Mutational analysis of a minibinder against a bacterial ATP-binding protein

The target was a bacterial ATP-binding protein, and the sequence used may represent a single domain of it. Its binding site was largely helical, with some adjoining loops, and mixed nonpolar side chains with acidic and basic ones.

Target sequence: MQLHLNEQLSRLHLSGMKQALNQQQAQSMLYLDMGFEERLQLLLSHELVQREQRKTNRLEKQARFRLAGQVEQLDYRAGRGVSQAQIRQLLEGHWLSHQQNLLLTGAAGCGKSYLACALGRYFIRQGVGVRYYRLKTLLEEMRLAQADGSYPKLLEQVSHIGMLILDDWGMEMLDASERSNLLEIIDTRYGKVSTIVASQLPVEKWYGMIGEATFAEAILDRLIHRAVRVTLTGESMRKQGANLTEADQAE

Starting binder, 66 residues: QLSFLPGGSPEAREHNARVIDRLERQWADPELREELRRDLGEAGFELFAAAFHHAVASWRERNRRQ

Computed backbone of the complex, before any changes:
């Protein structure tokens, strides 16, 4: 009887309902006063929650984050260059739903990558697909994909993901192939989905790192258009003064 | 961690209302509905959907009175 029902739930791929049913039976005193419809509601809800959790886990794996990062652990101490109000506005997601890009700038070690990954994880929990790359890693993957014939597949994936995070923007100059590949990504995403860029260079210096005027103008006109800009400071974290303790962990 | 809480305390009701709202938003996701169709077949999906919508409506009716 119990074993037969468990087998049927497994055959229907209702592992969440099976798990919840076994829990209700193991803790039957908690459910004594519930009618059948309430107990059924709990089974259905658990199945959907578990499927949501599986989606969240899949999206987290697909994102390939390099850092731990959670919005709940952000440090808003004075001197960080970002306020709690600014973060609340980002978490409301209006920029994302309006296809605006987010530009995170500030010195190395100031927490740009942590914030980008924290925002990425937050929106994964809202069902948004996210993909994290260091810029040069993405460009290398595109070069290899051109050589082995997988470029259309890679471009399709990167062009449609709801949030693309490009970290370490401006660390190195781009060559001609890299400019072309970067433009193709930025252009196909323009006005459709949002990109986060994390860079230690201020936006005013990005033209120079791209290095060719036509490509730089095309890329930057699309990337910067209506973008939300957040500047983080790292000076308080790097100072070896009397109050460098917990503040140094905020990134 | 959006497990439905048993019982009828005001805290459980408020928590379960948030769970219900989130589940309805997730139901709007065509990927979820397509996954359920693959697992249950079309007839099984329609039954699951009807049970889900009935249970949500029933929960809201009982909690509107309280």
């Amino acid at each position: 009887m119990q074993l037969h029902l468990n087998e049927q739930l497994s055959r229907l791929h209702l592992s969440g309902m099976k798990q919840a049913l076994n829990q209700q039976q193991a803790q039957s005193m908690l459910y004594l006063d519930m009618g059948f419809e309430e107990r059924l509601q709990l089974l259905l809800s658990h199945e959907l929650v578990q499927r949501e959790q599986r989606k969240t886990n899949r999206l987290e794996k697909q994102a390939r984050f390099r850092l731990a990062g959670q919005v709940e652990q952000l440090d808003y101490r004075a001197g960080r260059g970002v306020s709690q109000a600014q973060i609340r506005q980002l978490l409301e997601g209006h920029w994302l739903s309006h296809q605006q890009n987010l530009l995170l700038t500030g010195a190395a070690g100031c927490g740009k990558s942590y914030l980008a990954c924290a925002l990425g994880r937050y929106f994964i929990r809202q069902g948004v697909g996210v993909r994290y790359y260091r810029l040069k890693t993405l460009l290398e993957e595109m070069r290899l994909a051109q050589a082995d014939g997988s470029y259309p597949k890679l471009l399709e994936q990167v062009s449609h993901i709801g949030m693309l995070i490009l970290d370490d923007w401006g660390m190195e100059m781009l060559d001609a192939s890299e400019r072309s590949n970067l433009l193709e990504i930025i252009d196909t995403r323009y006005g459709k989905v949002s990109t986060i860029v994390a860079s230690q260079l201020p936006v005013e210096k990005w033209y120079g790192m791209i290095g060719e005027a036509t490509f730089a103008e095309a890329i930057l006109d699309r990337l910067i258009h209506r973008a939300v800009r957040v500047t983080l400071t790292g000076e308080s974290m790097r100072k070896q003064g009397a109050n460098l303790t917990e503040a140094d962990q905020a990134e | 961690q959006l497990s439905f809480l048993p019982g009828g305390s005001p805290e459980a009701r408020e928590h379960n209302a948030r769970v219900i709202d989130r589940l309805e938003r997730q139901w709007a996701d065509p990927e979820l509905r397509e996954e359920l169709r693959r697992d249950l077949g079309e007839a099984g999906f329609e039954l699951f959907a009807a049970a889900f919508h009935h249970a949500v409506a029933s929960w809201r009716e009982r909690n509107r009175r309280q």

All structures and effects on binding were computed rather than measured, so they may be mistaken.

In the starting model, the binder's N-terminal loop lay against target Y31, Q41, L42 and V49, and its first helix met target S45, L48 and E52. Its second helix faced target R51, K55 and R58 and the target loop from L12 to L14, while its third helix covered a stretch from target E37 to L48. Each candidate carried one binder mutation and was compared with the parent sequence, meaning the best design up to that point.

1. E35→Y, in the binder's second helix, underperformed the parent sequence in silico by a wide margin. The glutamate had formed a salt bridge with target R51, whereas the tyrosine candidate could not be placed reliably on the target. Lost charge pairing, the bulk of the ring or both may have been responsible. E35 was retained.

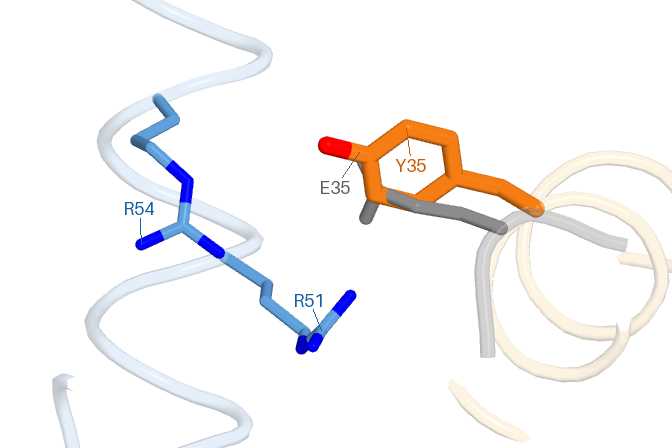
E35→Y overlaid on the parent's pose near target R51 and R54, with the old side chain in gray, the new one in orange and target residues in blue. These views use one predicted model apiece and draw its polar contacts as dashes; the text follows the consensus of the predictions, so the two can differ.

2. With L36→E, one position further along, the candidate greatly underperformed in silico. The leucine had rested against target R51, and no dependable binding pose emerged after its replacement. Although glutamate can pair with arginine, an arginine also has a hydrocarbon stem that suits nonpolar neighbors. This position probably needed such packing more than another charge, and the leucine stayed.

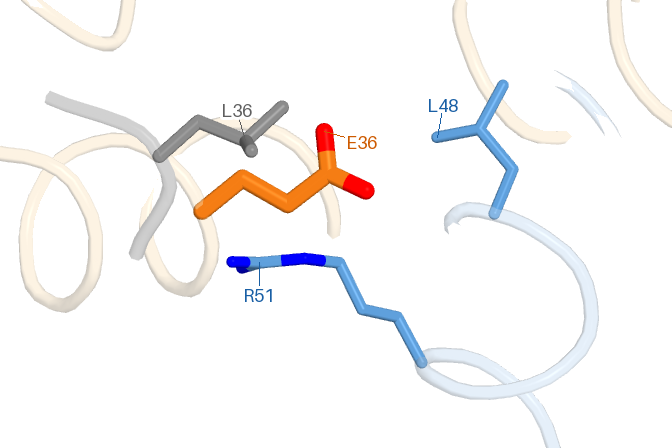
Binder mutation L36→E with target L48 and R51.

3. The third-helix mutation R62→L underperformed in silico and was discarded. The arginine had both lain against target E38 and formed a salt bridge with it. The leucine candidate's pose was uncertain, but a short, neutral side chain cannot pair with a carboxylate, which plausibly explained the decline.

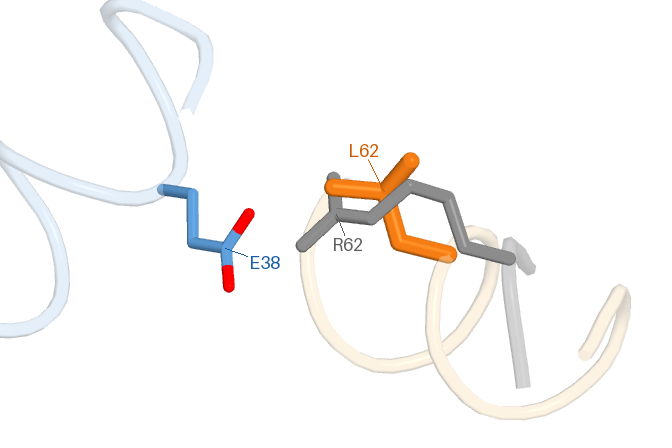
Binder mutation R62→L beside target E38.

4. S3→P, in the binder's N-terminal loop, outperformed the parent sequence in silico. Serine had only grazed target H46, while proline packed against target H46 and V49. Elsewhere, binder W27 gained contact with target L48, and binder L2 left target V49. Proline offers a nonpolar ring and restricts the backbone, so it may have both added packing and steadied the loop. This candidate became the parent sequence.

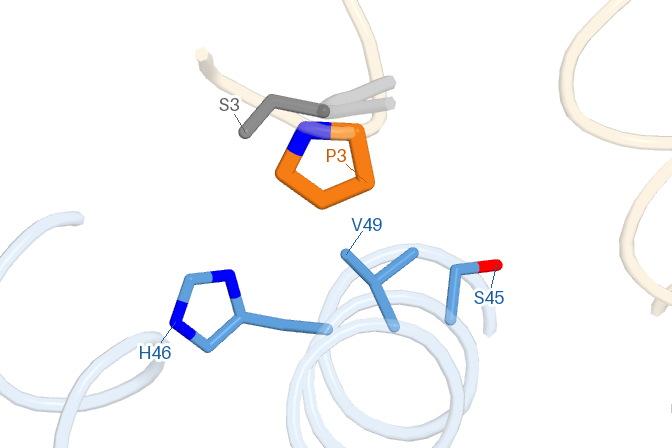
Binder mutation S3→P with target S45, H46 and V49.

5. In the first helix, W27→F performed about as well as the parent sequence in silico. Either aromatic ring reached target L48, suggesting that this contact did not require the larger indole. Binder E31 gained packing with target K55, as did binder F52 with target L44, while binder P3 lost target H46. With no clear net benefit, W27 was kept.

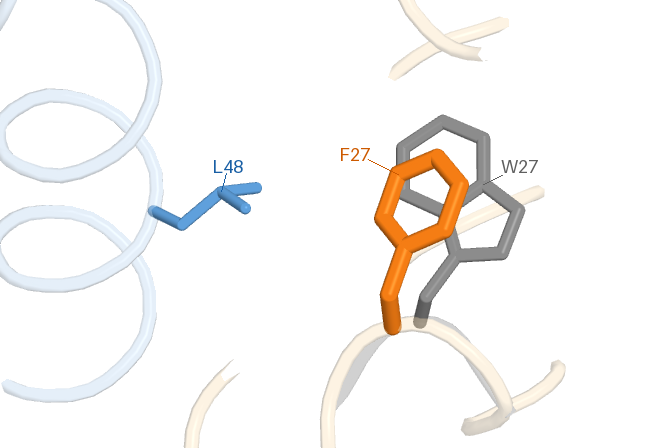
Binder mutation W27→F beside target L48.

6. The candidate carrying P6→L, in the N-terminal loop, outperformed its parent in silico. In that parent, the proline made only marginal contact with target L30 and M34. Leucine settled against target L30 and Y31, and binder R62 gained packing with target E38. The longer nonpolar side chain probably reached this hydrophobic patch more fully. L6 was carried forward alongside P3.

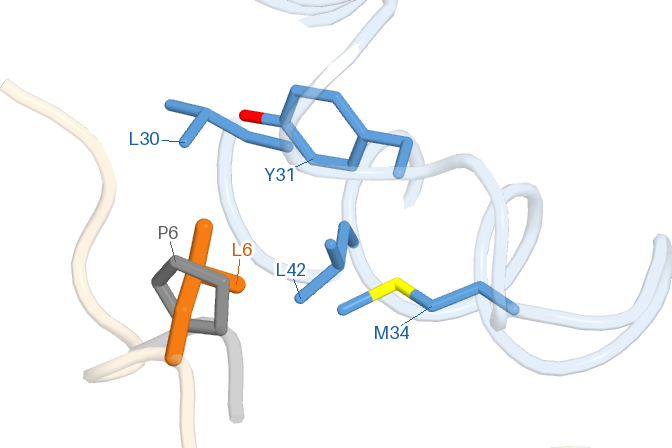
Binder mutation P6→L among target L30, Y31, M34 and L42.

7. Q26→L, in the first helix, underperformed in silico. Glutamine had hydrogen-bonded to the backbone of target L48 and leaned on target E52. Leucine gave up the hydrogen bond and packed against target L48, V49 and E52. Meanwhile, binder P3, F4 and L6 lost their respective contacts with target V49, S45 and Y31. The added local packing apparently did not offset these losses, and the mutation was not adopted.

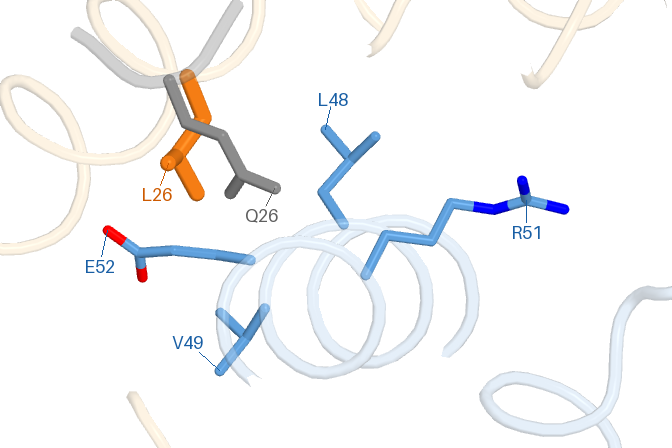
Binder mutation Q26→L with target L48, V49, R51 and E52.

8. Introducing L6→F into the N-terminal loop gave a candidate that underperformed in silico. Where leucine had touched target L30 and Y31, phenylalanine touched target Y31 and M34. Binder Q1 gained a backbone hydrogen bond to target H46 and binder L2 reached target Y31, but binder W27 lost target L48. The rigid ring may have shifted the loop into a less favorable arrangement despite the new contacts. L6 remained.

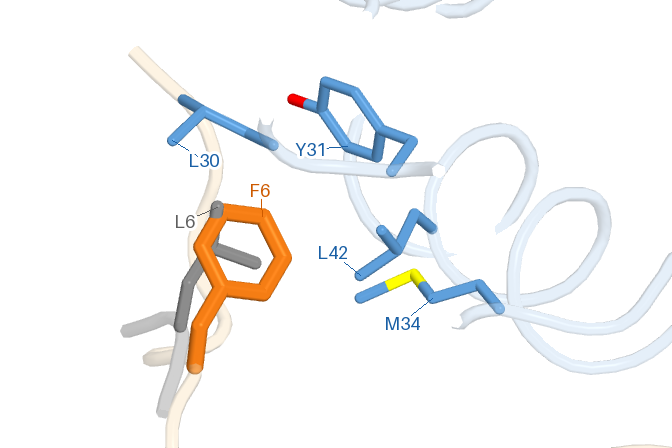
Binder mutation L6→F among target L30, Y31, M34 and L42.

9. Q26→I, in the first helix, outperformed the parent sequence in silico. Like leucine, isoleucine traded the glutamine's hydrogen bond for packing across target L48, V49 and E52. Binder L2 gained contact with target M34, binder L32 reached target E52, and binder P3 moved from target V49 to target L42. Binder F4 lost target S45, and binder L6 lost target L30. Because isoleucine and leucine had the same partners, those contacts did not explain their opposite outcomes, although branching nearer the backbone may have given a closer fit. I26 joined P3 and L6 in the parent sequence.

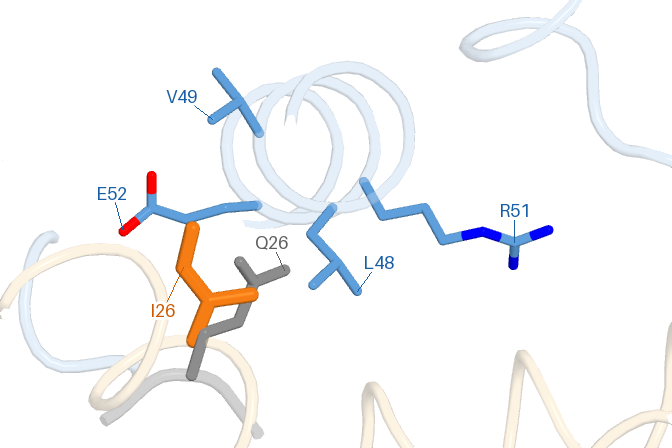
Binder mutation Q26→I with target L48, V49, R51 and E52.

10. In silico, the second-helix mutation D39→Y underperformed severely. Aspartate had sat against target H13 while forming a salt bridge with target R51. Modelling gave no trustworthy pose for the tyrosine candidate. A large, neutral ring was probably a poor substitute for a compact acid between these residues, and the parent sequence was unchanged.

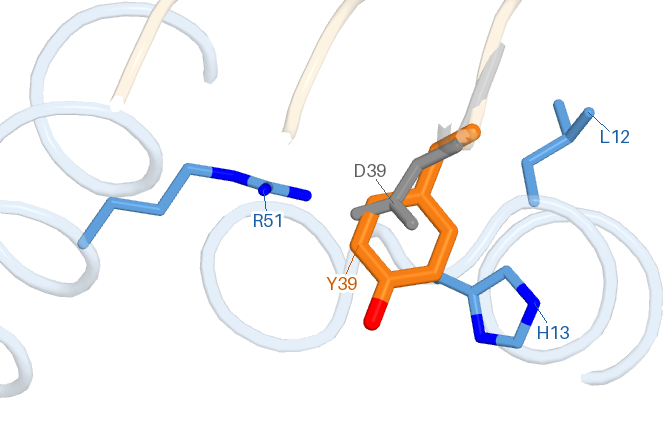
Binder mutation D39→Y overlaid on the parent's pose near target L12, H13 and R51.

11. V19→A, in the first helix, left performance in silico essentially unchanged. Neither side chain made persistent contact with the target, consistent with a position that contributed little directly to the interface. The valine was kept.

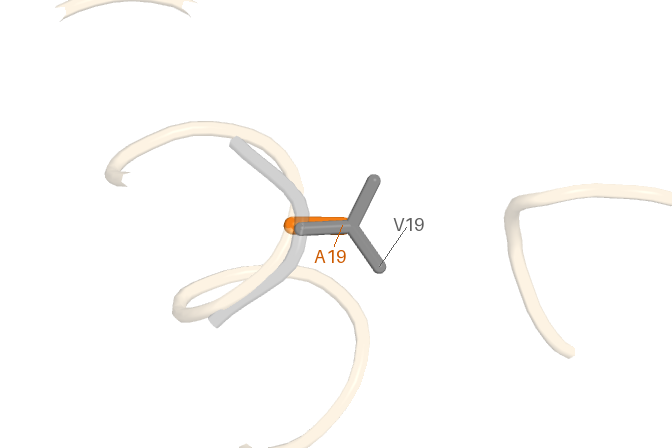
Binder mutation V19→A, with no target residue near enough to be drawn.

12. The D39→H candidate, altered in the second helix, underperformed in silico by a large margin. Histidine preserved the contact with target H13, but the salt bridge to target R51 became a hydrogen bond. Binder L5 gained target L42, while binder L2, P3 and R22 lost their respective contacts with target M34, L42 and V49. Together with the tyrosine result, this suggested that position 39 needed a negative charge, a small side chain or both. D39 was retained.

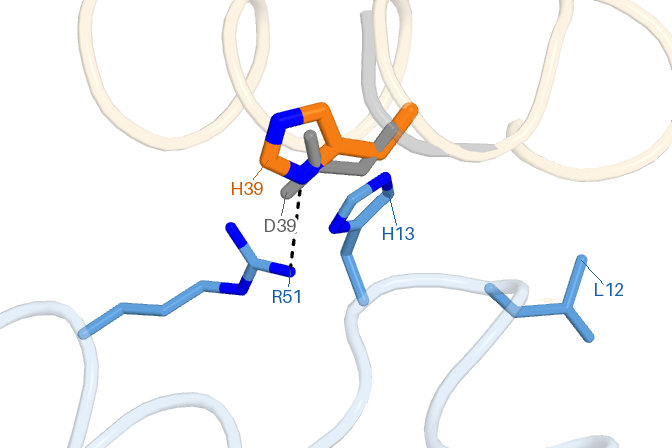
Binder mutation D39→H with target L12, H13 and R51.

13. I26→Y, in the first helix, strongly underperformed its parent in silico. Isoleucine had spanned target L48, V49 and E52, but tyrosine kept only target E52. Binder L6 gained target L30 and binder L23 gained target V49, whereas binder L2 lost target M34 and binder R22 lost target V49. The ring seemed too bulky to lie on the nonpolar surface that isoleucine had covered, and the mutation was dropped.

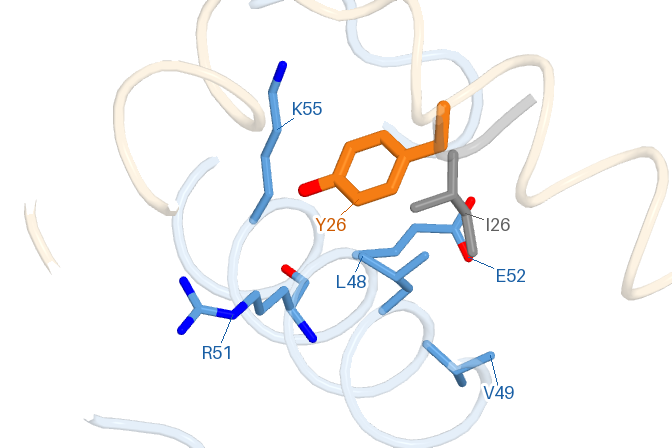
Binder mutation I26→Y with target L48, V49, R51, E52 and K55.

14. At the same position, I26→M underperformed heavily in silico. Methionine still reached target L48, V49 and E52, so its own contacts did not account for the result. Binder L23 and L32 gained target L48, and binder L2 moved from target M34 to target V49, while binder P3 lost target L42 and binder R22 lost target V49. A flexible, unbranched chain may have supported the surrounding interface less well than isoleucine, which stayed in place.

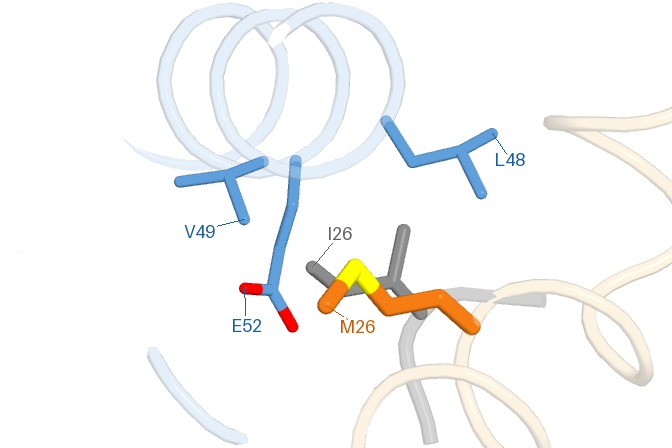
Binder mutation I26→M with target L48, V49 and E52.

15. E35→D, in the second helix, roughly matched the parent sequence in silico. The shorter aspartate only brushed target R51, where glutamate had formed a salt bridge. That bridge therefore appeared dispensable, and the earlier decline with tyrosine more likely reflected bulk or the loss of a nearby negative charge. The parent sequence kept E35.

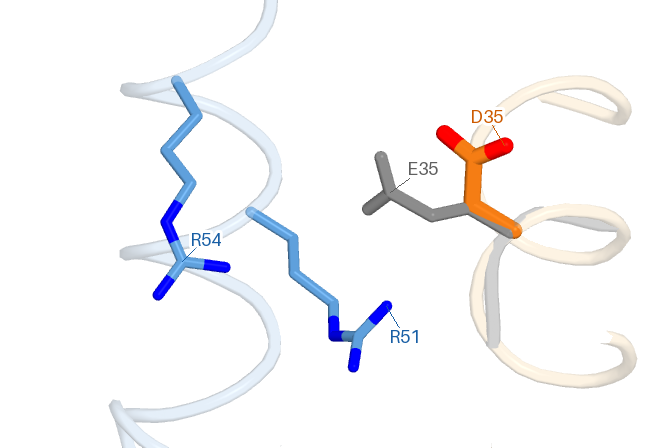
Binder mutation E35→D near target R51 and R54.

The best design overall was candidate 9, which combined S3→P, P6→L and Q26→I and far outperformed the starting binder in silico. Its interface was predicted with confidence.

Final binder: QLPFLLGGSPEAREHNARVIDRLERIWADPELREELRRDLGEAGFELFAAAFHHAVASWRERNRRQ

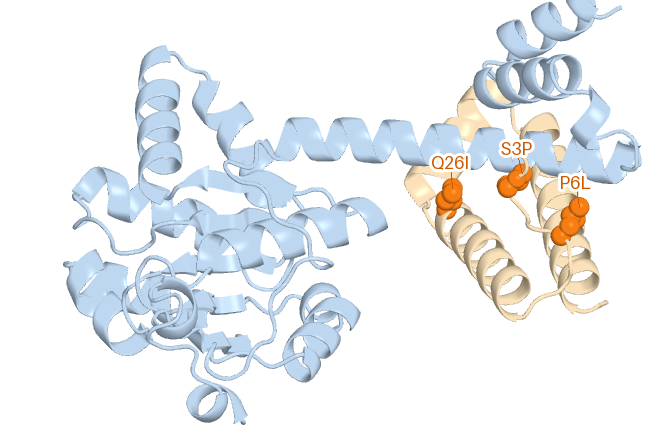
The whole final complex, with the target in pale blue, the binder in pale orange and side chains that differ from the start as orange spheres.

Against this target, the predictions favored closely fitted nonpolar packing bordered by complementary charges. Binder I26, W27, F48 and F52 gathered around target L48. Isoleucine was preferred at position 26 over glutamine, leucine, methionine and tyrosine, pointing to shape as well as hydrophobicity, while position 27 accepted tryptophan or phenylalanine. In the binder's N-terminal loop, the models favored proline at position 3 and leucine at position 6, although their contacts shifted between designs.

Around target R51, the predictions favored a binder with aspartate at position 39, leucine at 36 and either acidic residue at 35. Binder R62 paired with target E38. Further modelled salt bridges, untested by mutation, joined binder R22 to target E52, binder D29 to target K55, and binder E31 to target K55 and R58. The binder changes that the predictions disfavored were the aromatic replacements tried at positions 6, 26, 35 and 39, leucine or methionine at 26, glutamate at 36, and replacing the basic side chain at 62 with leucine.